A histidine on one of the target's helices marked the site, sharing that helix with an asparagine, an isoleucine and a valine. Nearby lay a short strand, an aromatic loop and a cluster of aspartates. The target was a restriction endonuclease from Halobacillus trueperi, or possibly one domain of it.

Target sequence: MEEIDSMSGIQFETVLSHLLRSEGYDVKRTPKSGDYGADLVLRKGSDVIVVQAKRSSNNIGISAVNEIVGASGYYKANKRWVITNQFYTNAAIVQAHKNKVKLLDRDDLILMLRHYNKNSIKRKPILKDISKEKTNLWR

Starting design, a 67-residue minibinder: EREEESTSETEEERRRRERREIRRELADIMAFIVKEYKKNGPDAFTEHDLLLFARYILRMLRRLASL

Predicted starting complex, target first:
């Protein structure tokens, strides 16, 4: 987790994309410009899930929840997630429940990383698997 | 800006303030959980919701115990 805590937001999105693909999702990253409220769009079966990725030094507040609610209308998504390397404030937790937003915190991310590492024949940390991607993602 | 308001605030006063804040946070989330169960019955929350609440509460309790 320490390596993830030092990442850029773009690097964090890349890590999440790999983790979520390993869980069986079709993952598309949203454009960097002109696209608001979602960083990833996931598809699996009949599910269309909009995701806000928050790499932060602080707990995640209510604004992230409100952003992904807006994005679900735009992308016609039936599910809404926020994923962070940190934890959520009380207000964010309450708002997420009221708006049917799934909150994945640091502990969820740790479990996803453990699952990814178990399924890899290499048994390498996800960061080593990602090092094969283009260098501009690491700038 | 003030460097640390605590030039007049002792470490014990800071700990008391943090304890009060954590207790309020715990009270608020527990009140929310109870309200939702009363409103929607035993299926008010998913298993993931319950796990999220448990983690939040445990984190708050650990902070409280460390003060």
């Amino acid at each position: 987790m320490e390596e993830i805590d030092s990442m850029s937001g773009i690097q964090f999105e890349t890590v999440l994309s790999h983790l979520l693909r390993s869980e069986g999702y079709d993952v598309k990253r949203t454009p960097k410009s002109g696209d608001y409220g979602a960083d990833l769009v996931l598809r699996k079966g009949s599910d269309v899930i909009v995701v806000q990725a928050k790499r932060s030094s602080n707990n995640i507040g209510i604004s992230a929840v409100n952003e992904i609610v807006g994005a679900s209308g735009y992308y016609k998504a039936n599910k809404r997630w926020v994923i962070t390397n940190q934890f959520y404030t009380n207000a964010a937790i309450v708002q997420a429940h009221k708006n049917k937003v799934k909150l994945l915190d640091r502990d969820d991310l740790i479990l996803m990383l453990r699952h990814y590492n178990k399924n890899s024949i290499k048994r390498k940390p996800i960061l080593k698997d990602i090092s094969k991607e283009k260098t501009n993602l690491w700038r | 800006e003030r460097e640390e308001e605590s030039t007049s605030e002792t470490e014990e006063e800071r700990r008391r303030r943090e304890r009060r804040e954590i207790r309020r946070e715990l009270a608020d989330i527990m009140a929310f959980i109870v309200k939702e169960y009363k409103k929607n019955g035993p299926d008010a929350f998913t298993e993931h919701d319950l796990l999220l609440f448990a983690r939040y509460i445990l984190r708050m309790l650990r902070r409280l115990a460390s003060l």

All structures and binding changes here were computed, and none was measured. The binder's first helix ran along target N90, V94 and H97, while its second met target I93, the strand at K102 and L103, the loop at F87, and the acidic D105, D107 and D108. Each candidate carried binder mutations and was compared with the baseline, the best design up to that point.

Swapping in Y to A at position 56 and R to W at position 59 was predicted to leave a weaker binder. On the second helix, Y56 had rested against target N90 and I93, which alanine hardly reached, and tryptophan lost the arginine's contact with target F87. New contacts with target H97 and K98 apparently did not compensate.

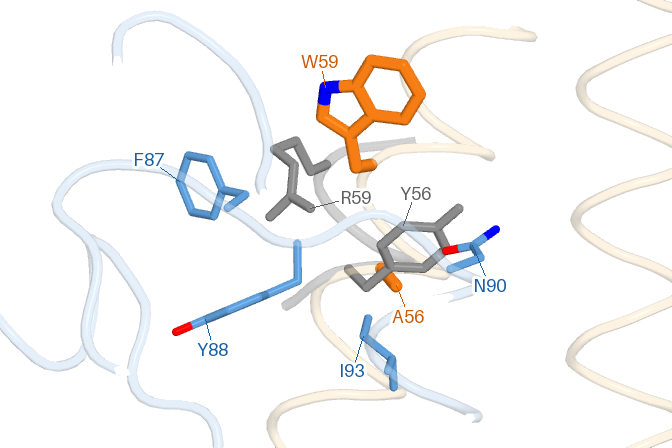
Y to A at position 56 and R to W at position 59 near target F87, Y88, N90 and I93, with old side chains gray, new ones orange and target residues blue. The close-ups each come from a single predicted structure, whose polar contacts are dashed; the text counts only contacts that most of the models share.

Predicted binding for the candidate with D to E at position 28 and Y to F at position 56 seemed level with the baseline. The longer acid on the first helix gained a hydrogen bond to target N90, and phenylalanine kept the contacts with target N90 and I93. The tyrosine hydroxyl looked dispensable, but neither mutation was kept.

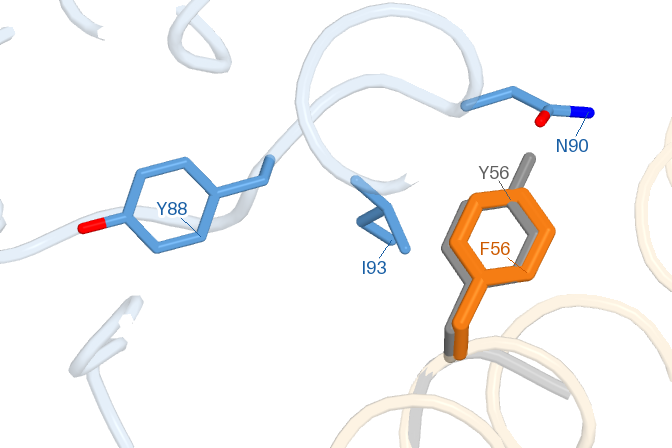
Y to F at position 56, with target Y88, N90 and I93.

In the predictions, A to V at position 44 with R to A at position 59 appeared to compromise binding. Loop position 44 only grazed target H97 with either side chain, whereas shortening R59 removed its contact with target F87, the likelier cause.

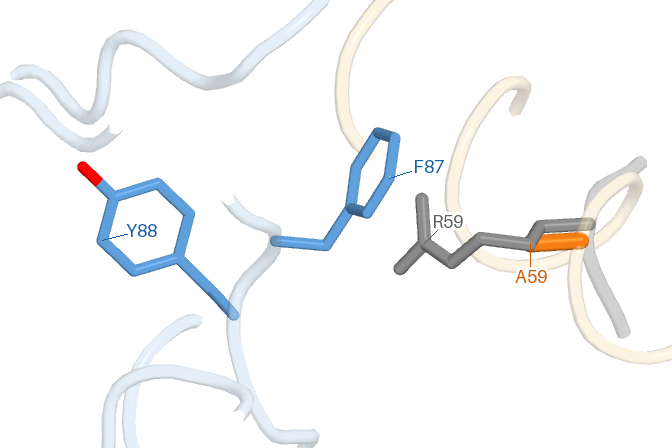
R to A at position 59, beside target F87 and Y88.

Introduced into the baseline, E to Y at position 25 and R to V at position 59 severely impaired modelled binding. E25, on the first helix, had hydrogen-bonded to target N90 through both backbone and side chain, and R59 had lain against target F87. The candidate could not be placed reliably, so what replaced those contacts was unknown.

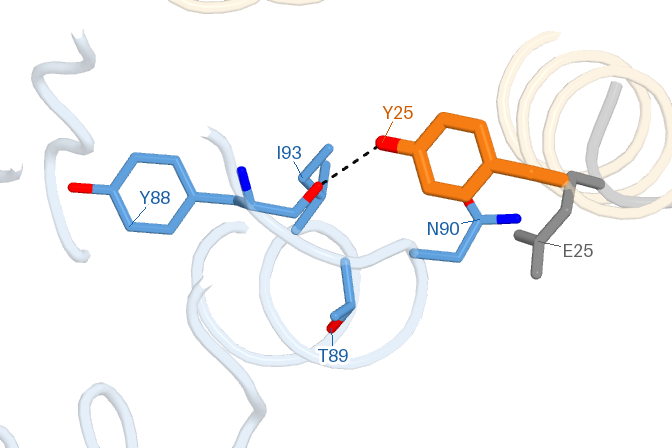
E to Y at position 25, with target Y88, T89, N90 and I93.

Substituting R to N at position 55 and R to V at position 59 was expected to give a much weaker binder. R55, on the second helix, had formed salt bridges with target D105, D107 and D108. No dependable complex emerged, but removing two positive charges beside an acidic patch was a plausible explanation.

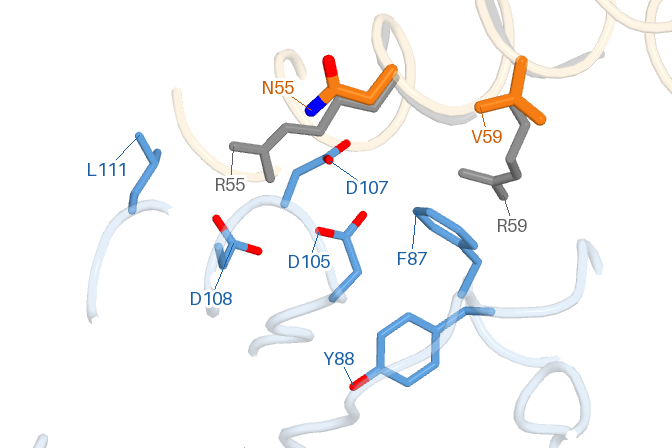
R to N at position 55 and R to V at position 59, laid onto the earlier design's pose by target F87, Y88, D105, D107, D108 and L111.

With E to Y at position 25 and R to L at position 59, computed binding strength seemed far below the baseline. The binder's position was again uncertain. Leucine, though longer than valine, did not rescue the pairing, and the loss could have arisen at target N90, target F87 or both.

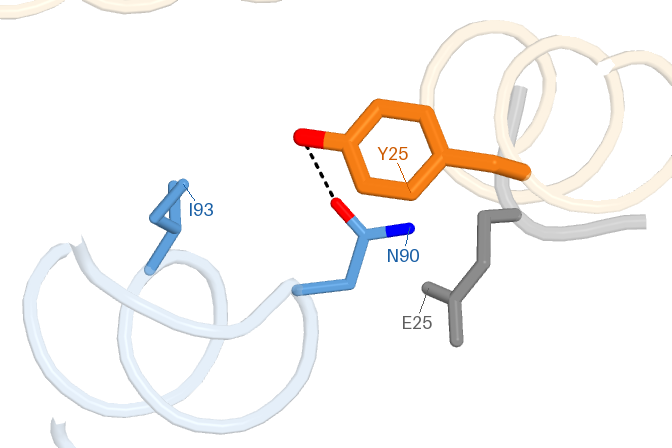
E to Y at position 25, near target N90 and I93.

E to L at position 36 together with L to I at position 52 appeared to reduce predicted binding. On the first helix, leucine still touched target H97 but could not hydrogen-bond to it as glutamate had. On the second, isoleucine kept target I93 and L103 and added D105. The lost polar bond may have mattered, although new hydrogen bonds formed elsewhere, to target H97 and Y88.

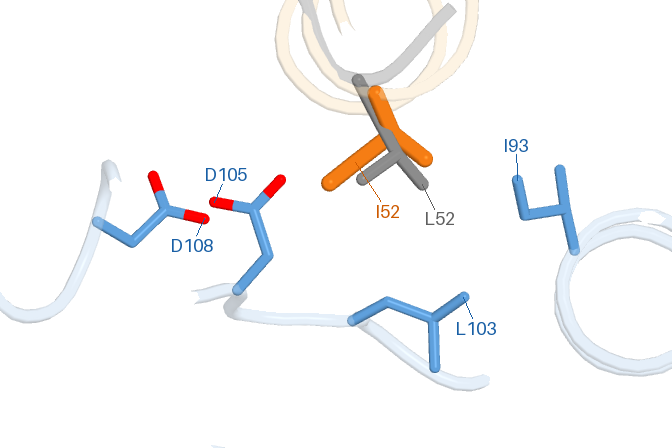
L to I at position 52, among target I93, L103, D105 and D108.

Placed in the baseline, I to V at position 29 and E to I at position 36 sharply lowered modelled binding. These first-helix residues had contacted target N90 and H97, respectively, and no trustworthy arrangement was found without them. Valine has less reach and isoleucine lacks a polar tip, so either could have contributed.

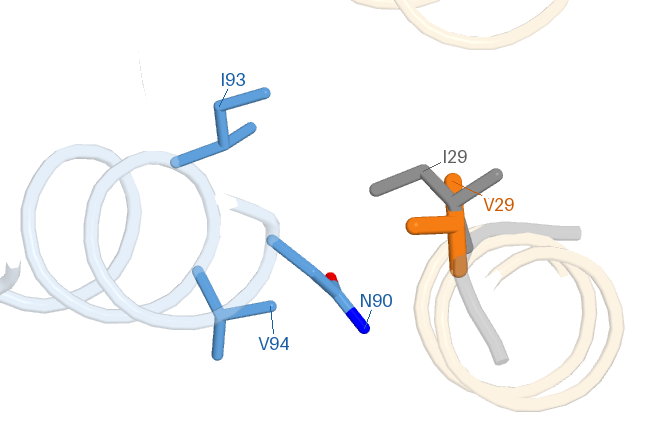
I to V at position 29, with target N90, I93 and V94.

Bringing in I to F at position 29 and F to G at position 32 was predicted to leave a far weaker binder. F29 reached target I93 as well as N90, but glycine gave up the ring that had covered target V94 and H97, and the E25 backbone bond to target N90 disappeared. Glycine may also have destabilized the first helix.

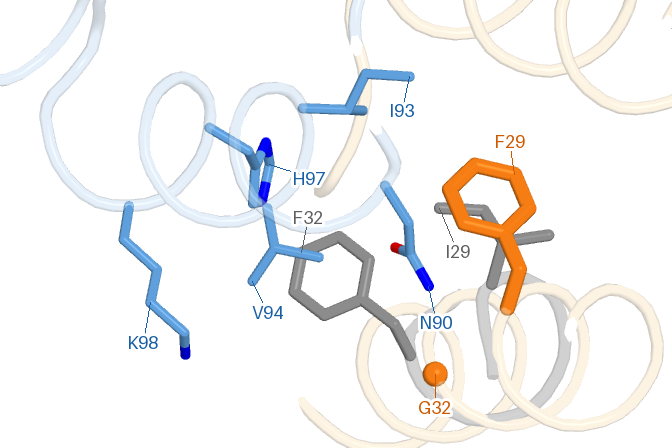
I to F at position 29 and F to G at position 32, facing target N90, I93, V94, H97 and K98.

Computed binding for D to K at position 28 plus F to L at position 45 seemed lower than for the baseline. Lysine, like aspartate, only brushed target N90, and the loop leucine still met target H97. Binder D49 even gained a hydrogen bond to that histidine, so the contacts did not explain the decline.

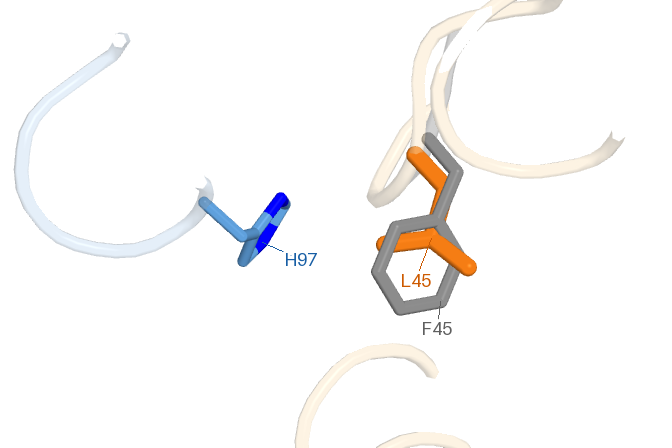
F to L at position 45, next to target H97.

According to the predictions, Y to K at position 56 with L to R at position 58 appeared to boost binding. Lysine retained contact with target I93 and hydrogen-bonded to the backbone of target Y88, suggesting that a long chain with a polar tip suited this spot. Position 58 made no lasting target contact before or after, although extra positive charge may have helped near the aspartates. Both mutations entered the baseline, in which L52 also touched target D105 and R59 formed salt bridges with target D105 and D107.

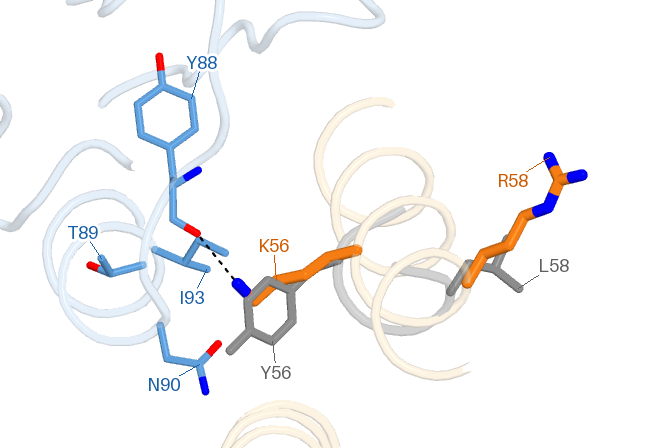
Y to K at position 56 and L to R at position 58, with target Y88, T89, N90 and I93.

Swapped into this new baseline, E to I at position 36 and H to L at position 48 greatly impaired predicted binding. E36 had hydrogen-bonded to target H97, while H48, on the second helix, had leaned on target K102 and bonded to the backbone of target L103. The complex could not be modelled with confidence, but neither hydrophobic replacement could have supplied those bonds.

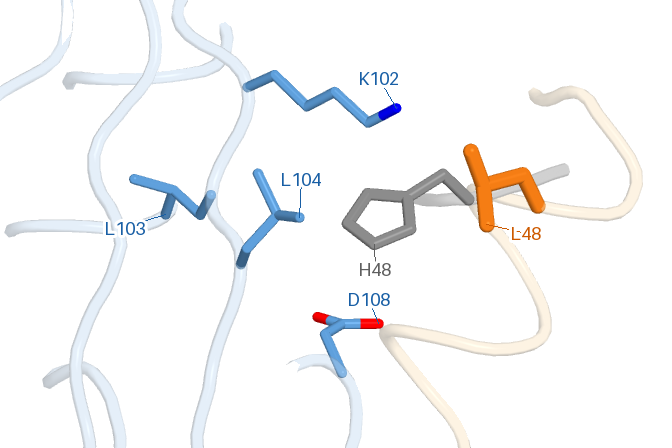
H to L at position 48, laid onto the earlier design's pose by target K102, L103, L104 and D108.

Exchanging I to Q at position 29 and R to N at position 55 was expected to leave a much weaker binder. Glutamine scarcely met target N90, where isoleucine had fitted closely. Asparagine still touched target D107 but lost the salt bridges to the aspartates, and K56 slipped off target I93. As before, a short neutral residue at 55 looked ill suited to the acidic patch.

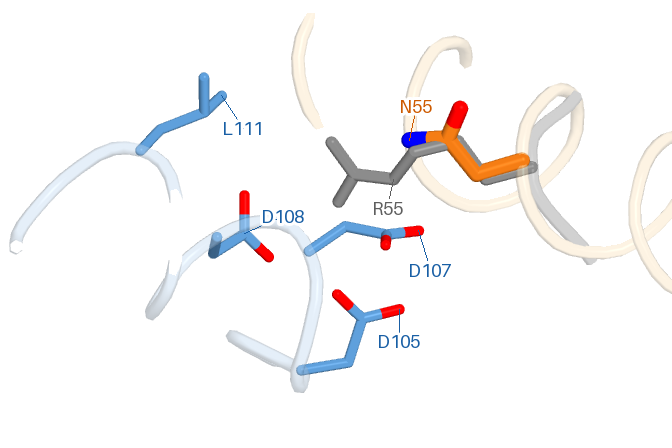
R to N at position 55, with target D105, D107, D108 and L111.

For F to L at position 32 combined with R to N at position 59, modelled binding seemed far lower than the baseline's. Leucine met target N90 and V94 but no longer H97, and asparagine lost the salt bridges and nearly all contact with target F87. The interface also shifted: E36 left target H97, and binder K39 came close to the similarly charged target K98.

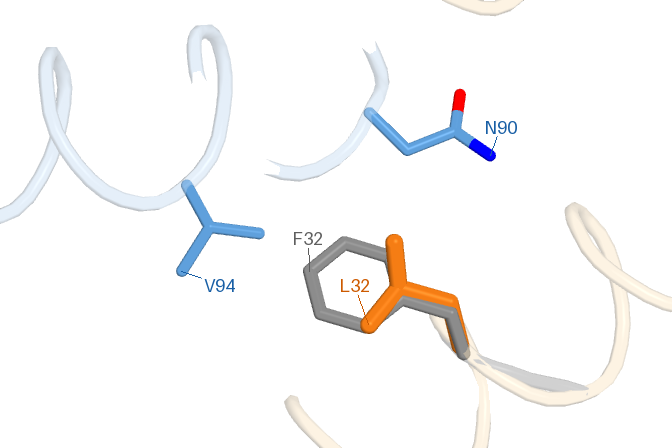
F to L at position 32 near target N90 and V94, with the old binder laid onto the new pose.

I to L at position 29 with R to M at position 59 appeared to compromise computed binding severely. Leucine largely lost touch with target N90. Methionine preserved the contact with target F87 but could not pair with target D105 and D107, hinting that hydrophobic contact was only part of the arginine's job.

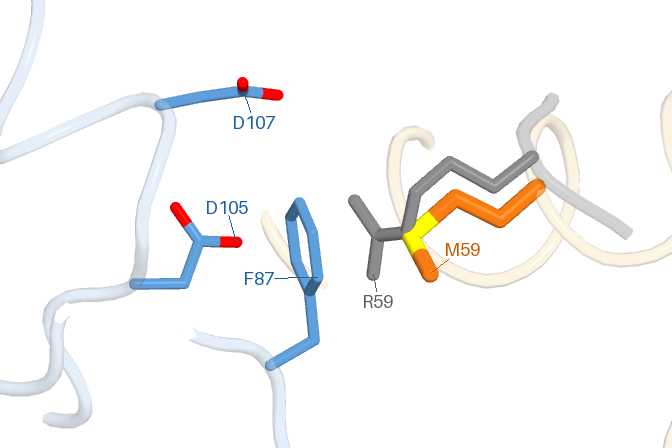
R to M at position 59, with target F87, D105 and D107.

Added to the baseline, E to Q at position 1 and D to E at position 49 boosted predicted binding. The terminal residue had no stable target contact in either form. On the second helix, glutamate's extra methylene turned a marginal contact with target H97 into a hydrogen bond. This was the likelier source of the gain, although D49 had made such a bond in some poorer candidates. Both mutations were carried forward, and in the resulting baseline K56 also hydrogen-bonded to target N90.

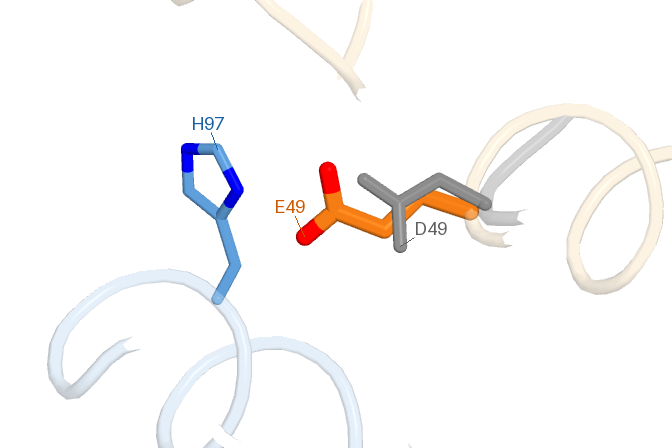
D to E at position 49, beside target H97.

Swapping in F to Y at position 32 and I to V at position 33 was predicted to weaken the binder. Tyrosine kept target V94 and H97 and added K98, while neither residue at 33 engaged the target. K56 lost its bond to target N90, perhaps through a small shift in fit, but the local contacts offered no clear explanation.

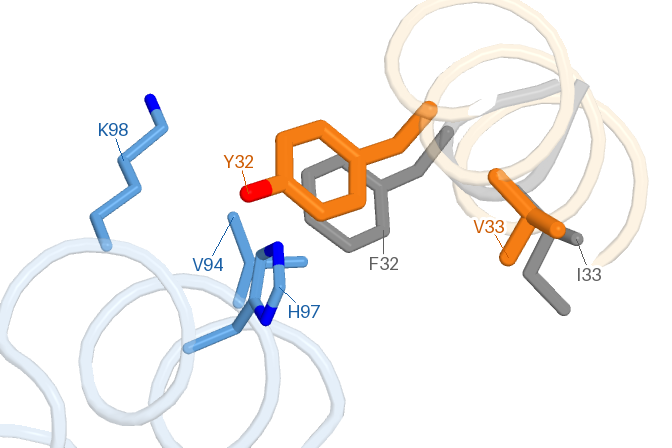
F to Y at position 32 and I to V at position 33, with target V94, H97 and K98.

Expected binding strength with H to M at position 48 and L to Y at position 52 seemed far below the baseline. Methionine lost the hydrogen bond to the target L103 backbone and only skimmed K102. Tyrosine stayed on target I93 and bonded to D105 but also left L103, so the binder had probably lost its hold on the strand.

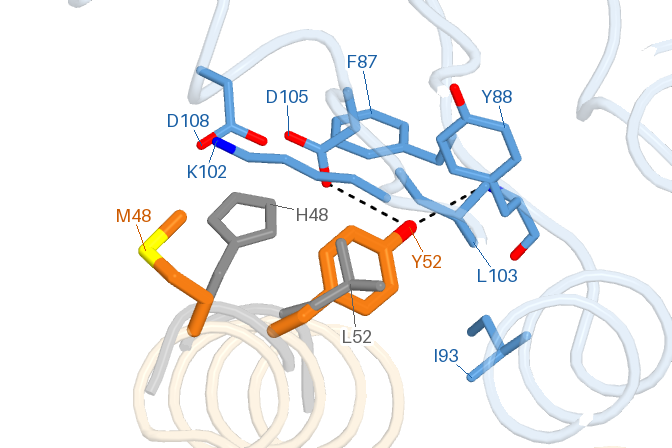
H to M at position 48 and L to Y at position 52, among target F87, Y88, I93, K102, L103, D105 and D108.

In the models, E to N at position 25 with R to K at position 59 appeared to reduce binding. Asparagine preserved the backbone hydrogen bond to target N90. Lysine stayed against target F87 but, despite its charge, lost the salt bridges to D105 and D107, suggesting that arginine's longer reach and broad guanidinium group mattered.

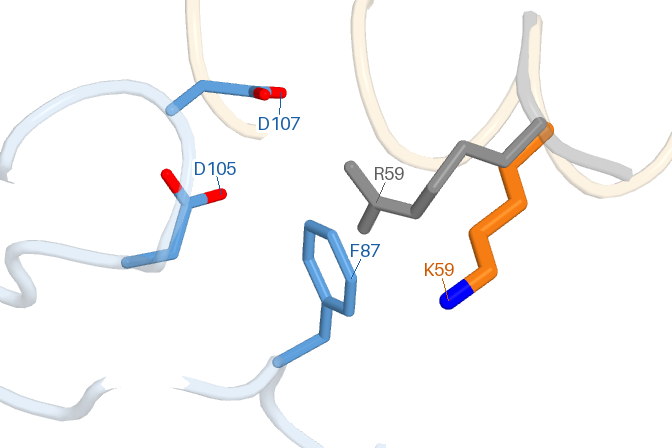
R to K at position 59, with target F87, D105 and D107.

The best design overall combined E to Q at position 1, D to E at position 49, Y to K at position 56 and L to R at position 58. It was predicted to bind better than the start, with a confidently modelled interface.

Final sequence: QREEESTSETEEERRRRERREIRRELADIMAFIVKEYKKNGPDAFTEHELLLFARKIRRMLRRLASL

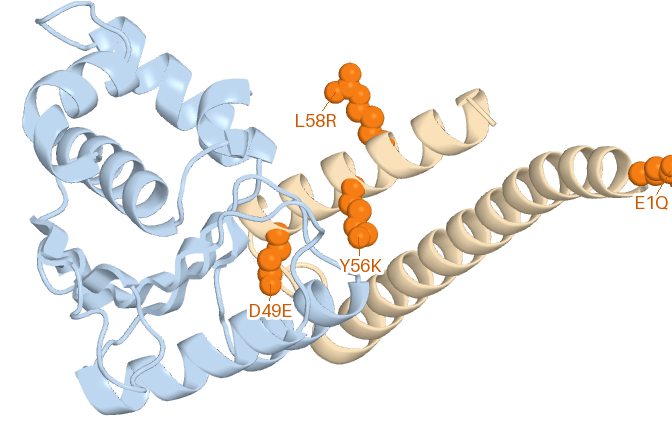
The whole final complex, with the target pale blue, the binder pale orange and side chains that differ from the start as orange spheres.

Mutations always came in pairs, so preferences at single positions remained inferences. The predictions favored arginines at binder positions 55 and 59 against the target's aspartates, with R59 also lying on target F87. Around target H97 they favored phenylalanines at 32 and 45 and hydrogen-bonding glutamates at 36 and 49. Target I93 was covered by binder L52, F53 and K56, with the lysine's tip reaching target N90 and the Y88 backbone. Binder E25 and I29 held target N90, while H48 and L52 held the strand at target L103.

The predictions argued against replacing either arginine, even with lysine at 59, and against shrinking F32 or putting hydrophobic side chains in place of the hydrogen-bonding E36 and H48. They favored compact hydrophobic contact along the target's helix, bordered by polar side chains long enough to reach their partners.